# Fitting a nanobody to SepF

A glutamine on a strand of the cell division protein SepF offers hydrogen bonds through both its side chain and its backbone. Beside that strand lies a largely nonpolar surface bordered by a helix, and together they form the site for our nanobody. Nobody has measured binding here, and all the structures and outcomes are computed predictions.

The target sequence: MFGKKRKETKPKTLLTSFDLMQTKTVLSSDELLDLCDVILGGRALLANFERIPVAEANRMLAFLSGAVYALNGQVHQTGPHTFLFAGEKEYLDGTLKQYIEDVK

The starting nanobody: QVQLQESGGGLVQAGGSLRLSCAASGTFLIFFSAGWYRQAPGKERELVASIPSDGSTNYADSVKGRFTISRDNAKNTVYLQMNSLKPEDTAVYYCAVGGGSLRGRGEEPQYWGQGTQVTVSS

Co-folded model of the target and the binder:
């Protein structure tokens, strides 16, 4: 039986792309491949780079955007130093799109 | 806070050159579309040049072949190289950026600089 959405409670067996989204404050460029693995593993990544110097952050962002491009995904800047990365499949249930609209 | 700071304006003789810079702080430019606008006294602000995040460039007809827009995302900076300057180029030049997505297009400016004066004497 499908769980009902009561008082904003979701069924435990139904997880959206937003529910599965990993949020990360990036502390070092050494995290790059681990961040990339999140995206390749089929989870949305919401990452903040405010602690990373500009040149280093640009290299990391370019690398991650290449991985997203290969998955036909999208990258959205959701704040001054914050970016949402996800592959095409992660956008299908509409919850990431709704989140992007909500943070505008 | 996100800020854009223009520099490189000044007084120059007709036929001369200037290079304008727009340094961003409080954000990263990599996914923004950037543009230079100008406003002469008594005139509307007009787009001079634009460079979307994909690096393609667009120019107003009045500056084609004389002005070059470029960007260096690693330095969070947008440039306007202005060659063969004419008195008609005299204006306050503004940097502006908008967008913020990998596949974004045609974004309206979201942040503006304070402007830098360019004066071209005959």
């Amino acid at each position: 039986m499908f769980g009902k959405k009561r008082k904003e409670t979701k069924p435990k067996t139904l997880l959206t792309s937003f529910d599965l989204m990993q949020t990360k404050t990036v502390l070092s460029s050494d995290e790059l491949l681990d961040l990339c693995d999140v995206i390749l593993g089929g989870r949305a990544l919401l990452a903040n780079f405010e602690r990373i110097p500009v040149a280093e952050a640009n290299r990391m962002l370019a690398f991650l955007s290449g991985a997203v491009y290969a998955l036909n995904g999208q990258v959205h800047q959701t704040g001054p130093h914050t970016f949402l990365f996800a592959g095409e499949k992660e956008y299908l249930d509409g919850t990431l799109k709704q989140y992007i609209e909500d943070v505008k | 806070q996100v800020q854009l700071q223009e520099s490189g304006g000044g007084l120059v003789q007709a036929g001369g050159s200037l290079r304008l810079s727009c340094a961003a702080s409080g954000t990263f430019l990599i996914f923004f579309s950037a543009g230079w606008y100008r406003q002469a006294p008594g005139k509307e602000r007009e787009l001079v040049a634009s460079i979307p995040s994909d690096g393609s460039t667009n120019y107003a007809d009045s500056v084609k072949g004389r002005f070059t827009i470029s960007r260096d995302n690693a330095k969070n900076t947008v440039y306007l190289q202005m060659n063969s300057l004419k008195p008609e180029d005299t204006a306050v030049y503004y940097c502006a950026v908008g967008g913020g997505s990998l596949r974004g297009r045609g974004e309206e400016p979201q942040y503006w600089g304070q402007g830098t004066q360019v004066t071209v004497s005959s």

Numbering runs sequentially along each chain, with no antibody scheme. In the binder's CDR1 loop, Thr27 hydrogen-bonds to that glutamine, target Gln77, while binder Phe28, Ile30 and Phe31 cover the nonpolar surface. In its CDR3 loop, Gly100 and Leu102 pair backbone to backbone with target Gln77 and Val75. Each trial mutates the parent, meaning the best design so far.

## The strand and the surface beside it

Weaker or stronger: the binder with Ser101 to Gly, in CDR3?

Result: Much weaker, by prediction. Ser101 rests against target His76, and with glycine the binder has no reliable placement. Glycine removes a side chain and loosens the backbone, which may unsettle the strand pairing on either side.

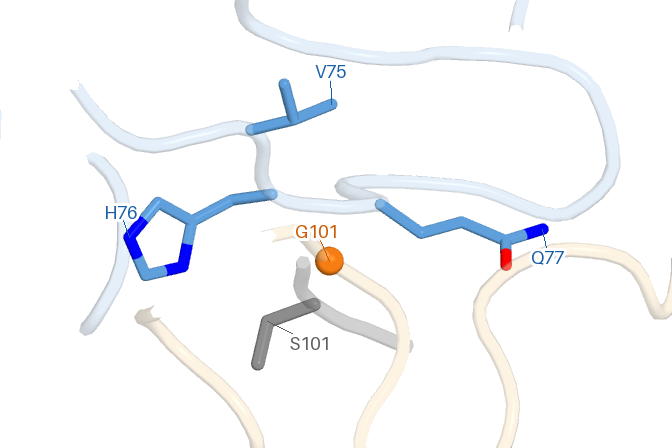
Binder Ser101 to Gly beside target Val75, His76 and Gln77, with the old side chain in gray, the new residue in orange and the target in blue. The close-ups each come from a single predicted structure, whose polar contacts are dashed; the text counts only contacts that most of the models share.

Briefly: Ile30 to Met, in CDR1, and binding?

Result: It is predicted to impair it severely. Ile30 lies against Leu61 and Ala62 on the target helix. Methionine is also nonpolar, though longer and more flexible, but this variant's position is too uncertain for contacts to explain the loss.

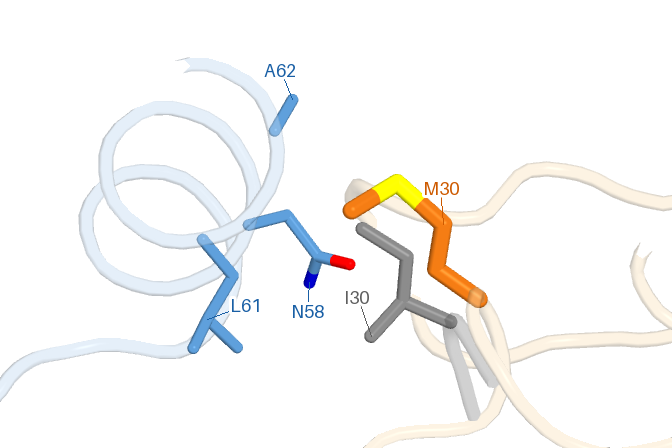
Binder Ile30 to Met, overlaid on the parent's pose, near target Asn58, Leu61 and Ala62.

Does binding survive Phe32 to Asn in CDR1, with Gly100 to Ile and Arg103 to Gly in CDR3, intact?

Result: No, predicted binding weakens sharply. In the parent, Phe32 and Gly100 both meet target Gln77, and binder Arg103 grazes target Tyr69, Asn72 and Gly73. The variant finds no convincing fit. A branched isoleucine might crowd the strand pairing, but we cannot single out one mutation.

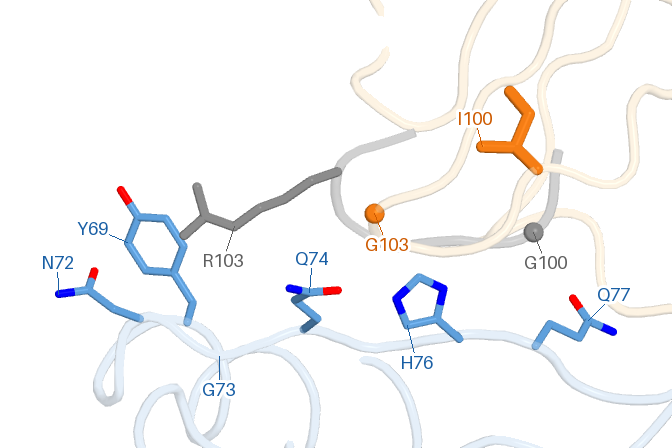
Binder Gly100 to Ile and Arg103 to Gly, overlaid on the parent's pose, near target Tyr69, Asn72, His76 and Gln77.

What is Phe31 to Ile, in CDR1, likely to do to binding?

Result: Diminish it greatly, the prediction says. Phe31 spans target Ser65, Val75 and Phe83, whereas the isoleucine variant cannot be placed with confidence. A shorter side chain that branches right beside the backbone may fit this patch poorly.

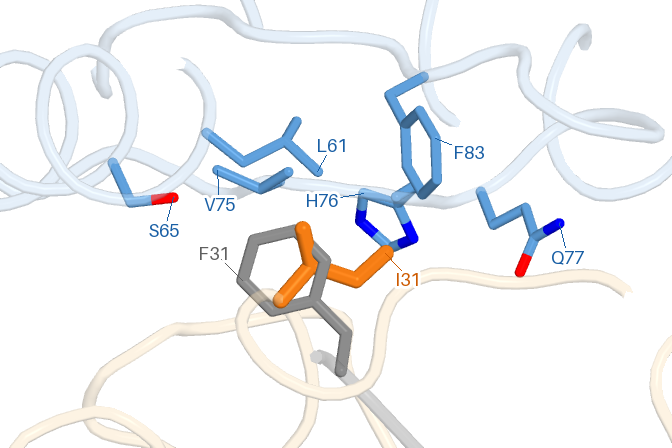
Binder Phe31 to Ile among target Leu61, Ser65, Val75 and Phe83.

Weaker or stronger: the binder with Phe32 to Ser?

Result: Neither, as modelled. The ring leans on target Gln77, which serine only brushes. Binder Phe28 gains a backbone hydrogen bond with target Pro80 and loses contact with target Leu61. The ring at position 32 seems dispensable, but the starting design remains the parent.

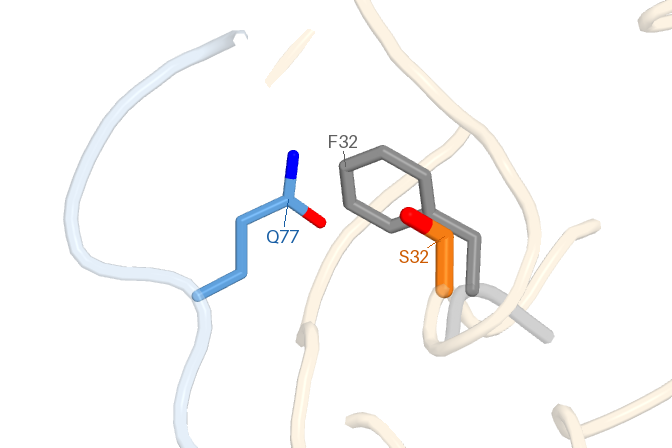
Binder Phe32 to Ser next to target Gln77.

Briefly: Ile30 to Met, Phe31 to Leu and Ala34 to Leu together in CDR1, and binding?

Result: They improve predicted binding, and this becomes the parent. Met30 keeps the contacts with target Leu61 and Ala62, and adds packing and a backbone hydrogen bond to target Asn58. The binder's framework engages Asn58 further, with new packing from Asn73 and a hydrogen bond from Asn76. Binder Leu31 holds target Val75 and Phe83 but gives up Ser65, while position 34 has no lasting target contact before or after.

Recall that Met30 alone is harmful in the starting design. Its new neighbours may help accommodate it, though this trial cannot divide the credit.

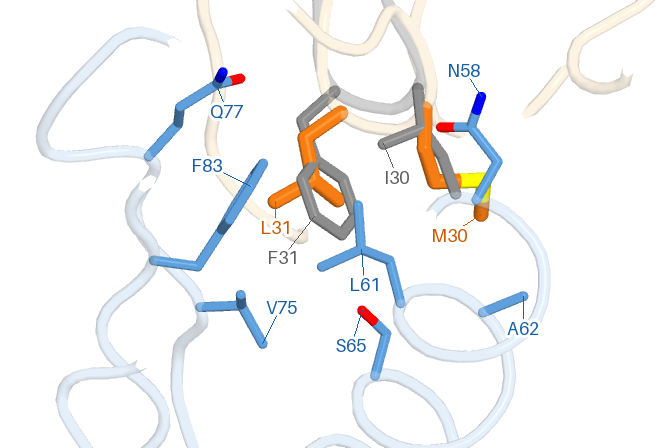
Binder Ile30 to Met and Phe31 to Leu with target Asn58, Leu61, Ala62, Val75 and Phe83.

## The strand pairing and its surroundings

Does binding survive Ser101 to Gly intact in this parent?

Result: No, it is predicted to weaken. Serine's contact with target His76 gives way to a faint touch on Val75, and binder Gly100 loses its backbone pairing with target Gln77. That fits the idea that serine steadies this stretch.

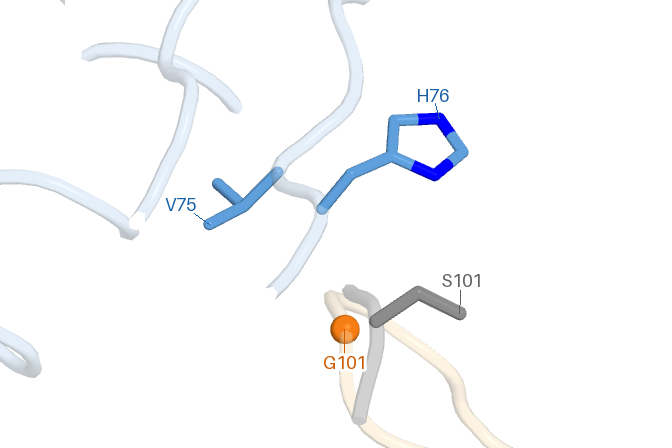
Binder Ser101 to Gly beside target Val75 and His76.

What is Ser33 to Thr, in CDR1, likely to do to binding?

Result: Likely enhance it, according to the prediction, so Thr33 is carried forward. Neither residue keeps contact with the target, but the backbone of binder Gly26 gains a hydrogen bond to target His81. The added methyl group may act indirectly, by shaping the loop.

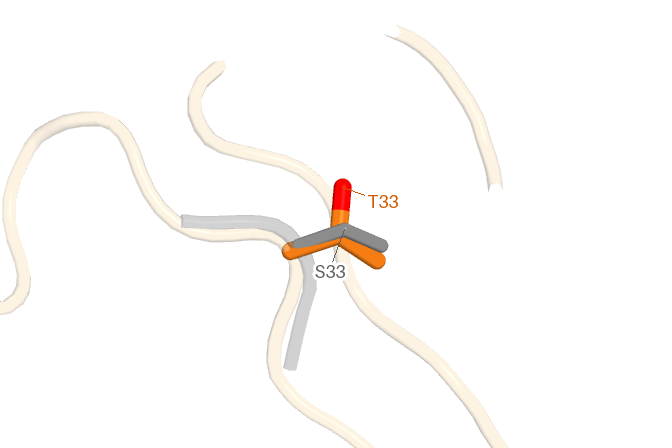
Binder Ser33 to Thr, with no target residue near enough to draw.

Weaker or stronger: the binder with Arg105 to Glu, in CDR3?

Result: Neither, as computed, and the parent stays. The charge reverses at a position with no sustained target contact in either form. Binder Leu102 gains packing on target Ser65, and binder Arg103 reaches target Asn72 and hydrogen-bonds to the backbone of target Tyr69. Notice that added contacts need not make a better design.

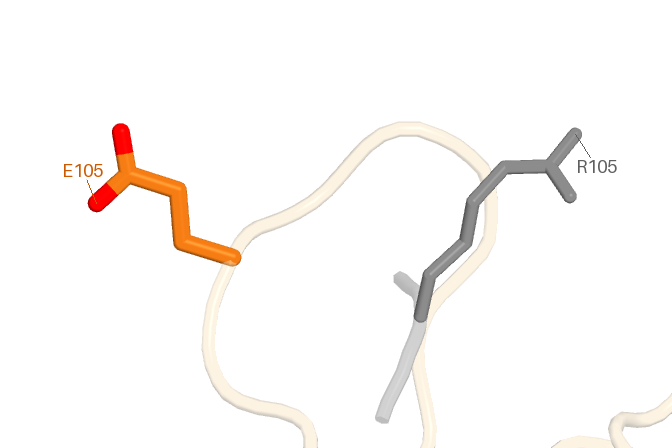
Binder Arg105 to Glu, with the parent overlaid on the variant's pose and no target residue near enough to draw.

Briefly: Ser101 to Gly, with Thr33 now in place, and binding?

Result: It impairs predicted binding heavily. Contact with target His76 again becomes a mere brush with Val75. Binder Ala74 and Leu102 gain packing on target Ala55 and Val68, but binder Val2 and Thr27 lose their packing on target Pro80, and binder Gly26 loses its bond to target His81. A change in CDR3 can apparently be felt across the interface.

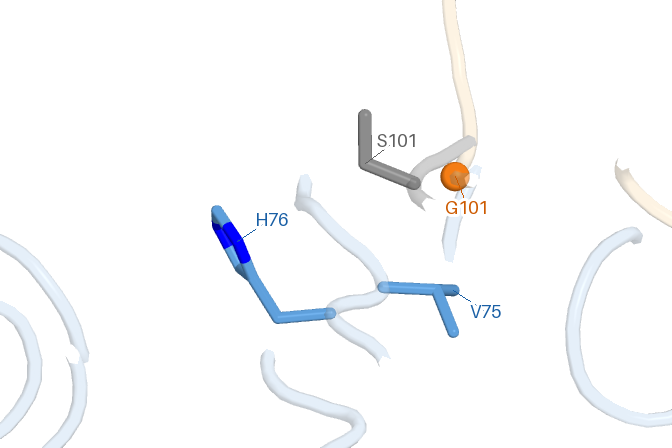
Binder Ser101 to Gly with target Val75 and His76.

## The CDR1 face

Does binding survive Phe32 to Ser intact in the current parent?

Result: Yes, and it is predicted to improve, so Ser32 is kept. Serine again only skims target Gln77, but now the backbone of binder Gly100 makes an additional hydrogen bond to that glutamine. Removing the ring may leave room for a polar partner. The same mutation is neutral in the starting design, so context matters.

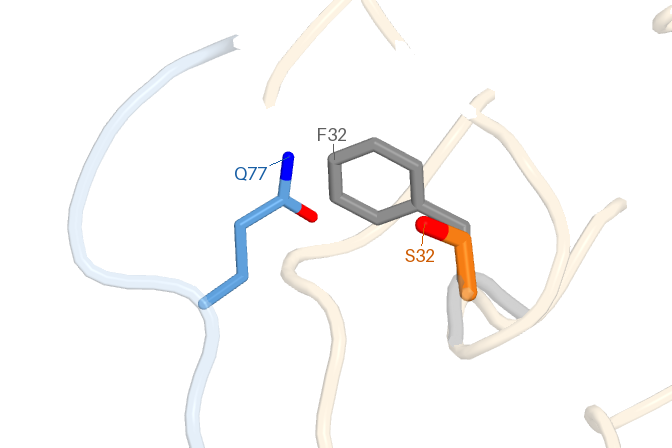
Binder Phe32 to Ser beside target Gln77.

What is Phe28 to Trp likely to do to binding?

Result: Likely diminish it, by a large computed margin. Phe28 sits in a pocket formed by target Phe49, Val54, Ala57, Leu61, His81 and Phe83. Tryptophan keeps most of these contacts but trades packing on Phe49 for a hydrogen bond to its backbone. Binder Ala74 gains contact with target Ala55, while binder Gly26 loses its bond to target His81. The larger ring probably cannot fit without shifting the loop.

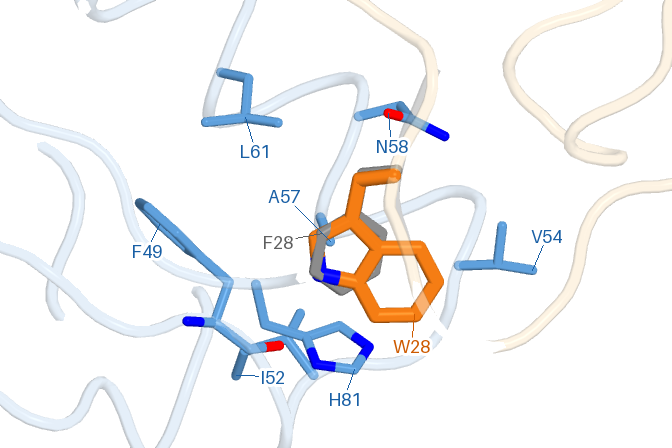
Binder Phe28 to Trp among target Phe49, Val54, Ala57, Leu61 and His81.

Weaker or stronger: the binder with Met30 to Ile, restoring the starting residue?

Result: Far weaker, in the prediction. Isoleucine still touches target Asn58 and Leu61, but loses Ala62 and the backbone hydrogen bond to Asn58. Binder Phe28 gains backbone bonds to target Gln77 and Pro80 while leaving Leu61. Binder Gly26 also loses its bond to target His81, and binder Asn73 its packing on Asn58.

This reversal isolates Met30 as important in this parent. The preference is opposite in the starting design, so the better shape seems to depend on the surrounding loop.

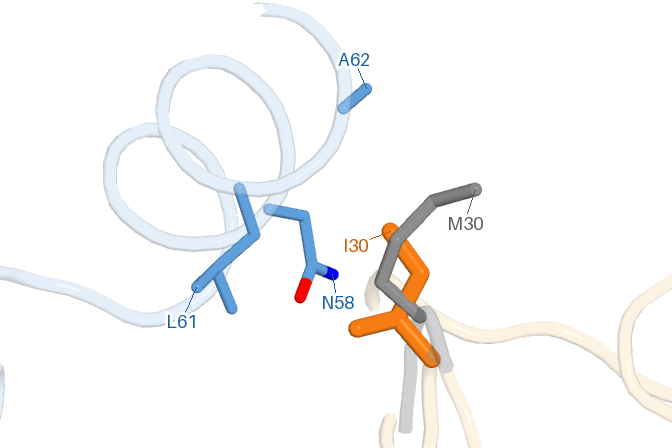
Binder Met30 to Ile against target Asn58, Leu61 and Ala62.

## CDR3 and the edges of the site

Briefly: Arg105 to Glu, with Ser32 now in place, and binding?

Result: It improves modelled binding, and Glu105 joins the parent. Position 105 still stays clear of lasting contact, while binder Leu102 gains packing on target Ser65 and binder Arg103 on target Asn72. Both gains also appear in the earlier, neutral trial of this mutation, so the contacts do not explain the difference.

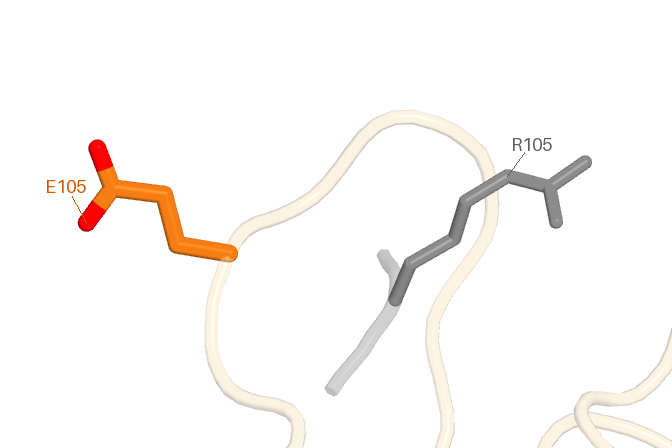
Binder Arg105 to Glu, with the parent laid onto the variant's pose and no target residue close enough to show.

Does binding survive Leu102 to Tyr intact?

Result: Yes, about intact by prediction, and the parent keeps leucine. Tyrosine preserves the packing on target Val68, Tyr69 and Val75 and the backbone pairing with Val75, but loses Ser65. Binder Arg103 lets go of target Asn72 and Gly73, while binder Leu31 picks up target Leu61. There seems to be room for a ring here, but no net benefit.

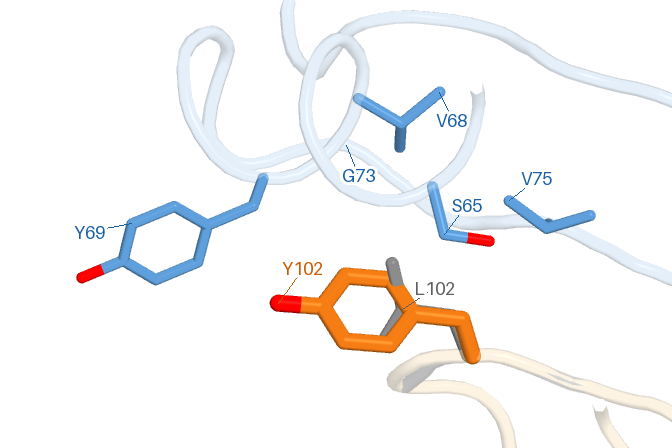
Binder Leu102 to Tyr among target Ser65, Val68, Tyr69, Gly73 and Val75.

What are Leu31 to Met, Gly100 to Arg and Arg103 to Asn together likely to do to binding?

Result: They are expected to diminish it greatly. In the parent, Leu31 covers target Val75 and Phe83, and binder Gly100 bonds to target Gln77. Binder Arg103 lies along target Tyr69 and Asn72 and bonds to the backbone of Gly73. With all three changed, no dependable arrangement emerges, and any of them could be responsible.

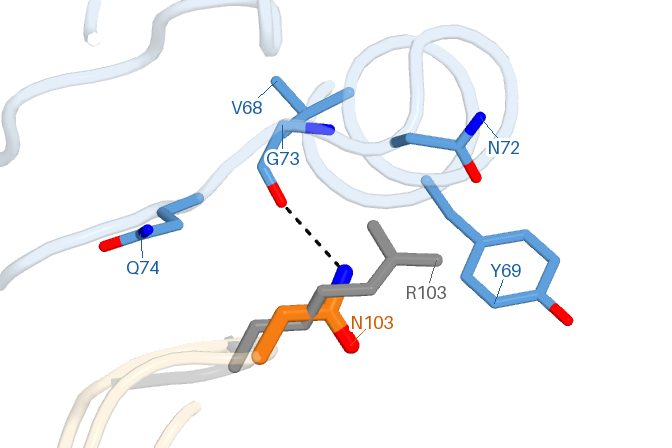
Binder Arg103 to Asn near target Val68, Tyr69, Asn72, Gly73 and Gln74.

Weaker or stronger: the binder with Thr27 to Trp in CDR1, plus Leu102 to Tyr and Tyr111 to Phe in CDR3?

Result: Much weaker, as predicted, with no trustworthy placement. In the parent, Thr27 hydrogen-bonds to target Gln77 and the backbone of target Pro80, which binder Tyr111 only grazes. Since Tyr102 alone is tolerated, suspicion falls on replacing a small polar threonine with bulky tryptophan, though that mutation is not tested alone.

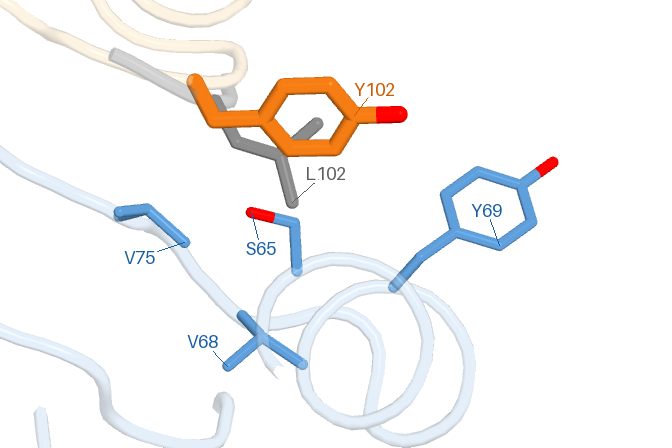
Binder Leu102 to Tyr with target Ser65, Val68, Tyr69 and Val75.

Briefly: Gly104 to Ser, in CDR3, and binding?

Result: It impairs predicted binding. Glycine lightly touches target His76, and serine makes no consistent contact. So small a change explains little, although the loop may need a backbone shape that glycine adopts more easily.

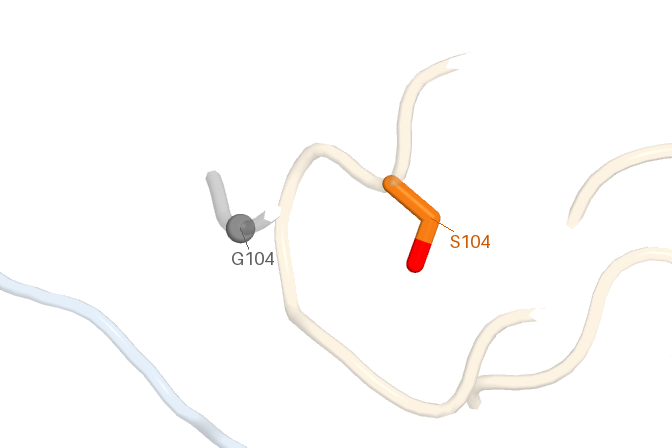
Binder Gly104 to Ser, with the parent overlaid on the variant's pose and no target residue near enough to draw.

## The whole interface

The best design carries Ile30 to Met, Phe31 to Leu, Phe32 to Ser, Ser33 to Thr, Ala34 to Leu and Arg105 to Glu. Its predicted binding is far better than that of the starting design, and its interface is modelled with confidence.

Its sequence: QVQLQESGGGLVQAGGSLRLSCAASGTFLMLSTLGWYRQAPGKERELVASIPSDGSTNYADSVKGRFTISRDNAKNTVYLQMNSLKPEDTAVYYCAVGGGSLRGEGEEPQYWGQGTQVTVSS

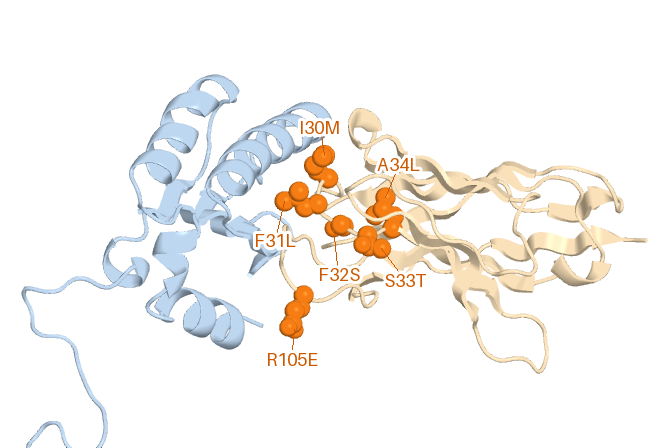
The whole final complex, with the target in pale blue, the binder in pale orange and the side chains that differ from the start as orange spheres.

So what does SepF want from a binder? In CDR1, the predictions favor a small polar Thr27 by target Gln77 and Pro80, and Phe28 in the nonpolar pocket. They favor Met30 against the target helix and Leu31 over target Val75 and Phe83, introduced together with binder Leu34, followed by the small Ser32 and Thr33. The binder's framework asparagines, Asn73 and Asn76, supply polar partners for target Asn58.

In CDR3, they favor backbone pairing with the target strand through Gly100 and Leu102, with Ser101 between them. Position 102 accepts leucine or tyrosine, Arg103 reaches along the edge of the site, and Glu105 appears to help indirectly in the right background.

They disfavor glycine at binder position 101 in every parent tried, as well as tryptophan at 28, isoleucine at 31 and serine at 104. Both combinations that replace Gly100 and Arg103 also fare badly. At positions 30, 32 and 105 the answer changes with the parent, so the predictions favor choosing these side chains together with the rest of the loops.